Designing an antibody Fv against the NusA S1 domain

The target is the S1 motif domain of transcription termination/antitermination protein NusA from Thermus thermophilus: GQVLTGVVTRVDNRGNVFVELGRGEAYLPRSEQIPTEKYHPGQRIKVYLKKVDKSAKGPSLLVSR

The starting Fv, with its heavy chain (HC) and light chain (LC) each numbered sequentially: VH: QVQLVQSGAEVKKPGSSVKVSCKASGGTSSDLAISWVRQAPGQGLEWMGWIFIAVGKTNYAQKFQGRVIITADESSNTAYMELNSLKSEDTAVYYCAKMAFFPYDDSGYGYVAAFDIWGQGTMVTVSS VL: DIVLTQTPLSLPVSLGDQASISCRSSQSLDDSDEPVSIHWYLQKPGQSPKLLIYKISNRFSGVPDRFSGSGSGTDFTLKISRVEAEDLGVYFCSQSTEYYISTFGAGTKLELK

All structures and outcomes here are computational predictions, not measurements.

Trial 1. What does HC Y111W do in CDR-H3?

Result: Predicted binding is stronger, and this design becomes the baseline. Tryptophan keeps tyrosine's packing against target V11, H40 and P41 but gives up a hydrogen bond to the Y39 backbone. The larger ring probably covers this patch well enough to outweigh the loss.

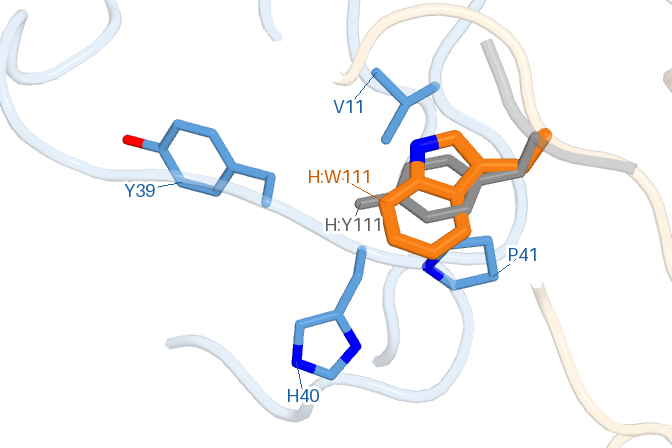
HC Y111W beside target V11, Y39, H40 and P41, with the old side chain gray, the new one orange and the target blue. These views use one predicted model apiece and draw its polar contacts as dashes; the text goes by what most predictions agree on, which may be fewer bonds.

Trial 2. How does HC V55H + F101I + G110N fare?

Result: It scores far below the baseline and cannot be placed reliably on the target. Previously, HC V55 lay against target V7 and E20, HC F101 against P41, and HC G110 made backbone hydrogen bonds with V11 and D12. No one substitution can be blamed.

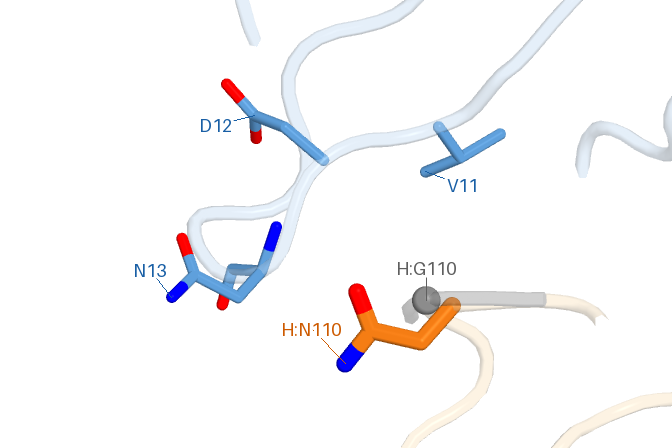
HC G110N with target V11, D12 and N13.

Trial 3. What happens when HC D31E lengthens an acidic side chain in CDR-H1?

Result: Predicted binding is essentially unchanged, and the baseline stays. Aspartate and glutamate both only graze target G42 in these models.

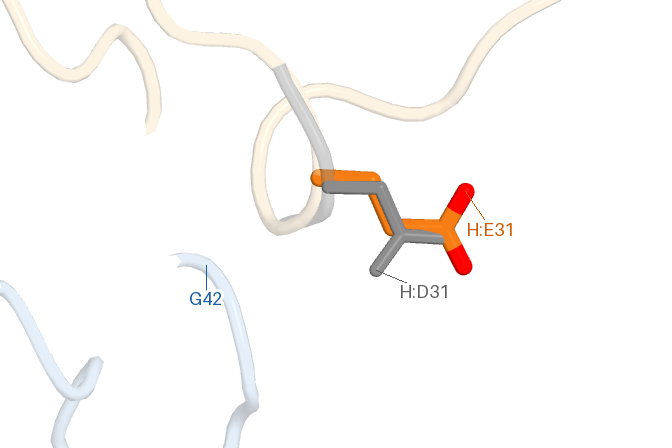
HC D31E with target G42.

Trial 4. What is the effect of LC P35Y in CDR-L1?

Result: The calculation favors it, so it joins HC Y111W in the baseline. Both proline and tyrosine rest against target loop residue N13, though the aromatic ring may offer it more surface. Elsewhere, LC Y100 gains packing against target T9 and LC E98 loses its salt bridge to R10, so the benefit may be partly indirect.

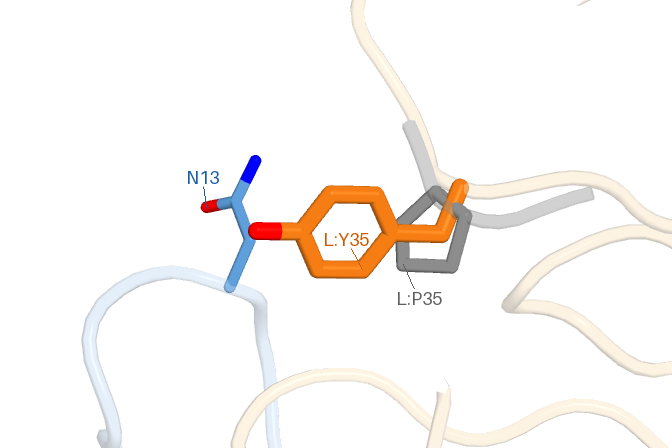
LC P35Y with target N13.

Trial 5. How does HC D31E behave on this updated baseline?

Result: It scores about level and is not kept. Here aspartate sits against target G42 and forms a salt bridge with R44. Glutamate retains only the G42 contact, and the contacts do not explain why the loss costs so little.

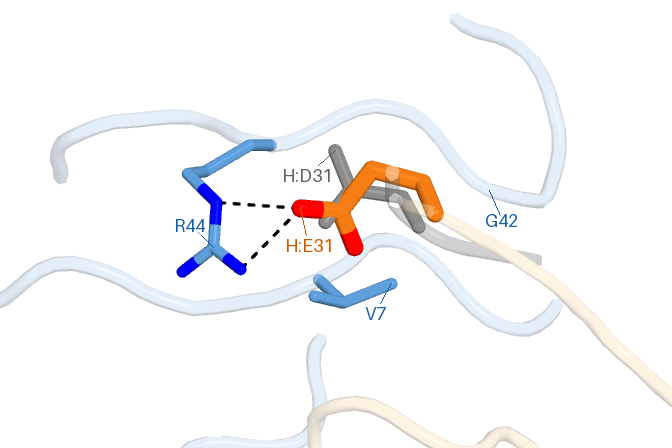
HC D31E with target V7, G42 and R44.

Trial 6. What follows from HC G110Y in CDR-H3?

Result: Predicted binding is much weaker. Glycine's backbone hydrogen bonds with target V11 and D12 give way to tyrosine packing against D12 and N13. LC E98 also trades a hydrogen bond to the N13 backbone for the R10 salt bridge. Having no side chain probably lets glycine approach the target strand closely enough to pair with it.

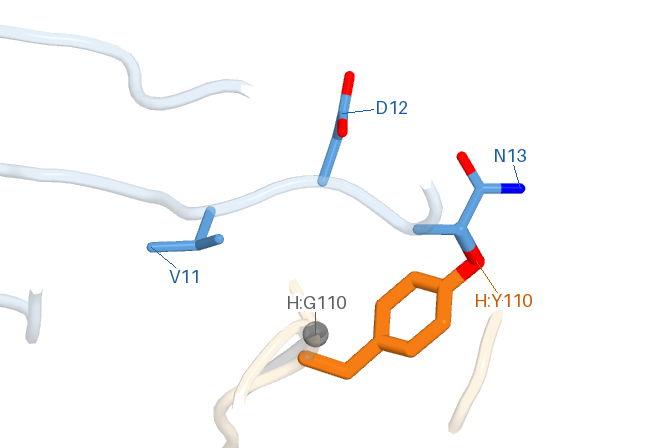
HC G110Y with target V11, D12 and N13.

Trial 7. How does HC F101G + HC G110R + LC Y100L compare with the baseline?

Result: The calculation strongly disfavors it and yields no trustworthy binding geometry. The substitutions remove both rings that lay against target P41, one also hydrogen-bonded to T9, and put a long side chain where glycine met the strand. Their separate costs are unknown.

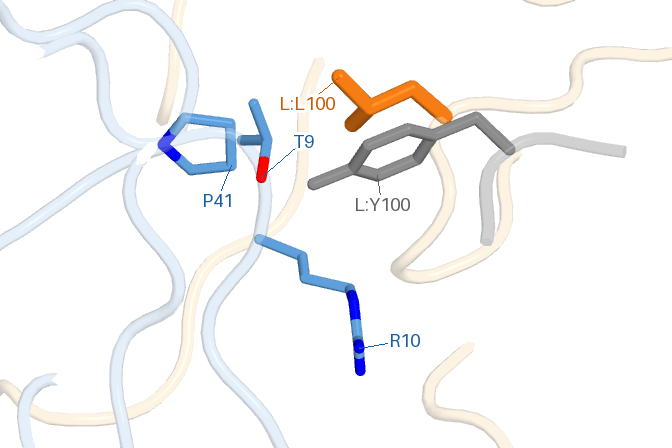
LC Y100L with target T9, R10 and P41.

Trial 8. What does LC Y100G do in CDR-L3?

Result: Predicted binding is greatly reduced, and the Fv's position becomes uncertain. Tyrosine had hydrogen-bonded to the target T9 backbone and nestled against T9 and P41. Glycine has no side chain to do either, which suggests that this tyrosine anchors the interface.

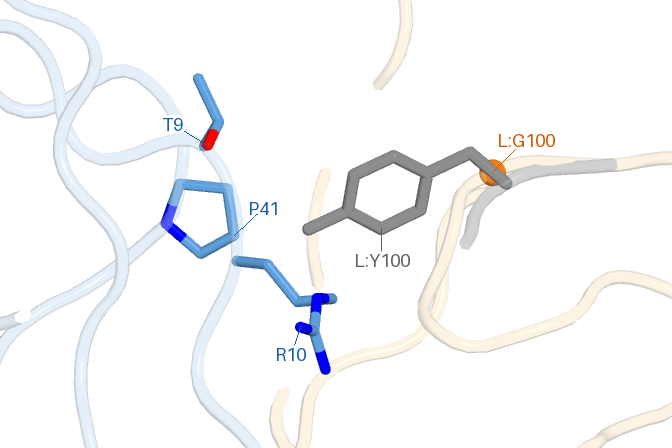
LC Y100G with target T9, R10 and P41.

Trial 9. What comes of HC D106E + HC W111Y + LC Y35P, which includes two reversions?

Result: The design scores below the baseline. The hydrogen bond to target Y39 and the LC E98 salt bridge to R10 return, while LC Y100 loses its packing against T9. HC 106 makes no lasting contact with either side chain. The drop is consistent with undoing the earlier gains, although HC D106E may contribute.

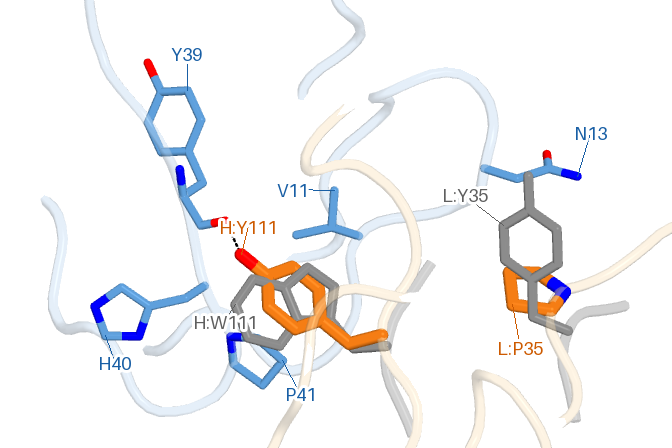
HC W111Y and LC Y35P with target V11, N13, Y39, H40 and P41.

Trial 10. What happens when LC Y100F removes just a hydroxyl?

Result: Predicted binding is far weaker. Phenylalanine still lies against target P41 but loses both the hydrogen bond and the packing at T9, and a new contact between HC F52 and target G42 does not compensate. The hydroxyl appears to hold the ring against the strand.

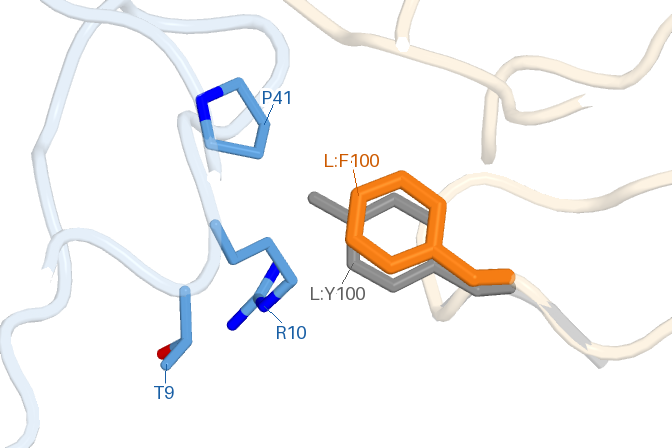
LC Y100F with target T9, R10 and P41.

Trial 11. How does HC S30Y + HC D31E + LC Y99H perform?

Result: It scores above the baseline, and all three substitutions are carried forward. In CDR-H1, where serine had no stable contact, HC Y30 lies across target H40, G42 and Q43. HC E31 keeps aspartate's G42 packing and R44 salt bridge, adding contact with V7 and backbone hydrogen bonding with G42. LC H99 sits against R10 as tyrosine did.

Elsewhere, the HC D106 backbone gains a hydrogen bond to target K38, and LC Y100 loses contact with P41. Broader coverage by CDR-H1 is a plausible explanation, but no single substitution can take the credit, and HC D31E alone was neutral.

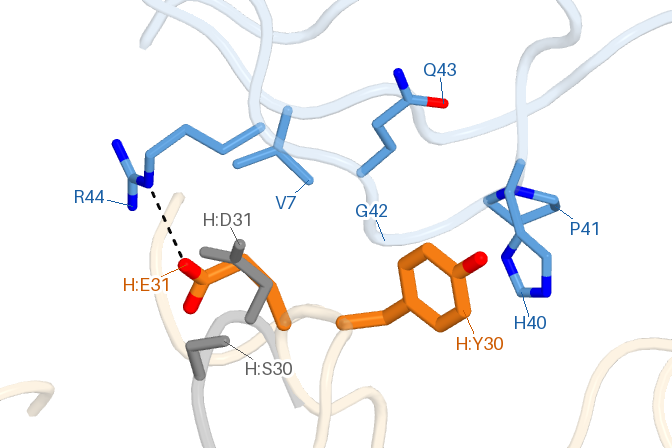
HC D31E and S30Y with target V7, H40, P41, G42, Q43 and R44.

Trial 12. What does HC F52Y + HC D106N + LC Y100K do?

Result: It is heavily disfavored by the calculation, with no dependable model of the complex. HC F52 and LC Y100 had both contacted target T9, and HC D106 had bonded to K38. Losing the tyrosine may be enough to explain this, but the effects cannot be separated.

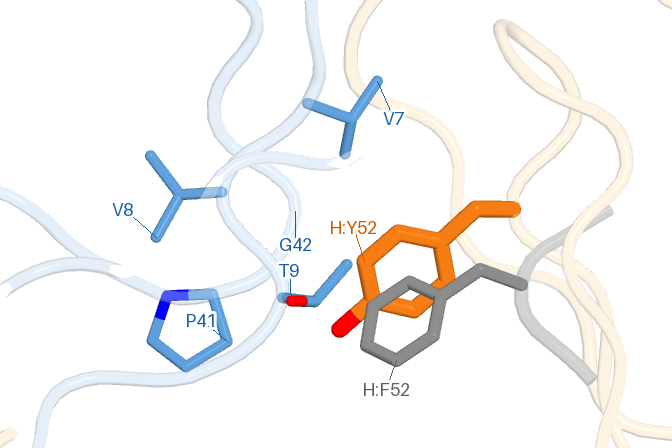
HC F52Y with target V7, V8, T9, P41 and G42.

Trial 13. How does LC Y100L fare alone?

Result: It scores far below the baseline. Leucine only brushes target T9 and cannot supply tyrosine's hydrogen bond. HC K57 also loses its salt bridge to target E25, and new contacts by HC W111 and LC E98 along V11 to N13 do not make up the difference. A purely hydrophobic side chain seems insufficient here.

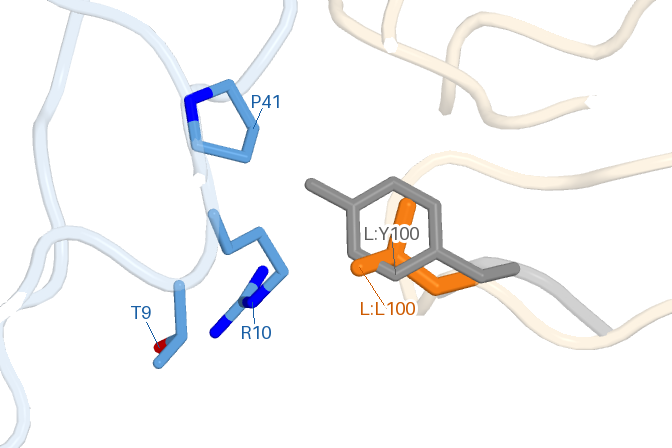
LC Y100L with target T9, R10 and P41.

Trial 14. What is the effect of HC S107Q in CDR-H3?

Result: Predicted binding hardly changes, so serine stays. Its backbone hydrogen bond to target K38 gives way to a faint contact from glutamine, suggesting that this bond contributes little.

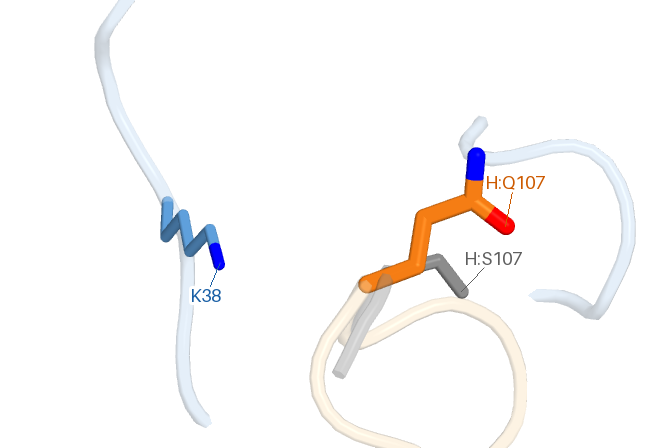
HC S107Q with target K38.

Trial 15. What happens with HC F101L + HC D106G + LC Y100F?

Result: Predicted binding is sharply reduced. HC L101 still meets target P41, but HC G106 loses the bond to K38, and LC F100 leaves T9 for P41. HC Y30 also shifts from target H40, G42 and Q43 to R44. LC Y100F was very costly alone, so the other two substitutions cannot be judged.

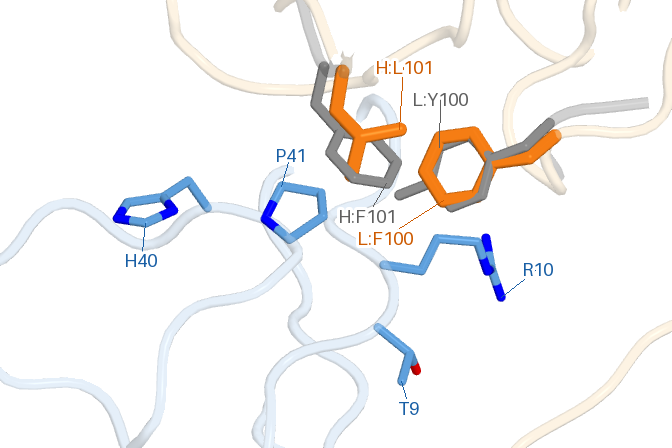
LC Y100F and HC F101L with target T9, R10, H40 and P41.

Trial 16. What does HC F52H do in CDR-H2?

Result: The calculation strongly disfavors it. Phenylalanine rested on target T9, whereas histidine contacts V7. HC Y30 again moves from its patch to R44, and LC E98 gains contact with D12. The smaller, more polar ring may seat poorly on the strand and shift neighboring loops.

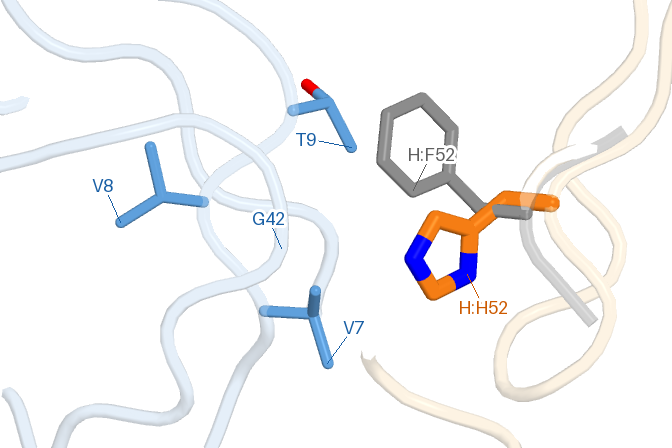
HC F52H with target V7, V8, T9 and G42.

Trial 17. How does HC K57T, also in CDR-H2, compare?

Result: It scores about the same as the baseline and is not adopted. Lysine lies against target T9 and E20 and forms a salt bridge with E25. Threonine keeps the T9 contact and hydrogen-bonds to E20, while LC E98 gains packing against D12 and N13. These changes may offset the lost salt bridge.

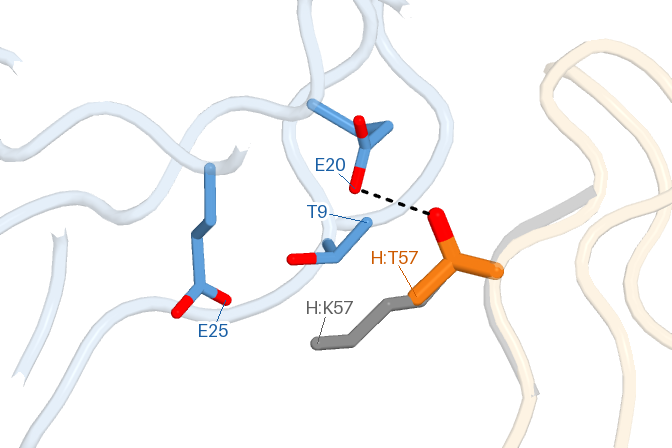
HC K57T with target T9, E20 and E25.

The best design overall comes from trial 11 and carries HC S30Y + HC D31E + HC Y111W + LC P35Y + LC Y99H. It scores far above the start, and its interface is predicted with confidence.

Its sequence is: VH: QVQLVQSGAEVKKPGSSVKVSCKASGGTSYELAISWVRQAPGQGLEWMGWIFIAVGKTNYAQKFQGRVIITADESSNTAYMELNSLKSEDTAVYYCAKMAFFPYDDSGYGWVAAFDIWGQGTMVTVSS VL: DIVLTQTPLSLPVSLGDQASISCRSSQSLDDSDEYVSIHWYLQKPGQSPKLLIYKISNRFSGVPDRFSGSGSGTDFTLKISRVEAEDLGVYFCSQSTEHYISTFGAGTKLELK

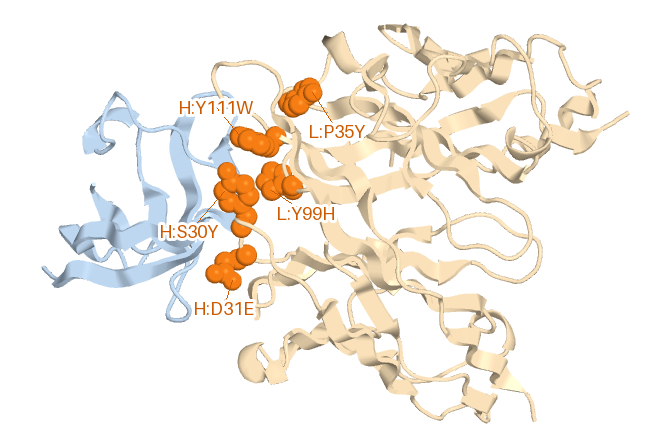
The final complex, with the target pale blue, the binder pale orange and side chains that differ from the start as orange spheres.

The predictions favor a binder that fits closely along the target strand from T9 to D12. That calls for tyrosine at LC 100 to hydrogen-bond to the T9 backbone, phenylalanine at HC 52 to pack against T9, and glycine at HC 110 to pair with V11 and D12.

Around this core, they favor large aromatics: tryptophan at HC 111 over target V11, H40 and P41, and tyrosine at LC 35, introduced beside N13. HC Y30 and E31, facing the H40 to R44 stretch, are supported only as a set with LC H99. HC Y109 also contacts target N13 to G15 and R30, but was never varied.

The calculations tolerate threonine at HC 57 and glutamine at HC 107, with no gain. They argue against bulk at HC 110, histidine at HC 52, and giving up the tyrosine at LC 100, even for phenylalanine.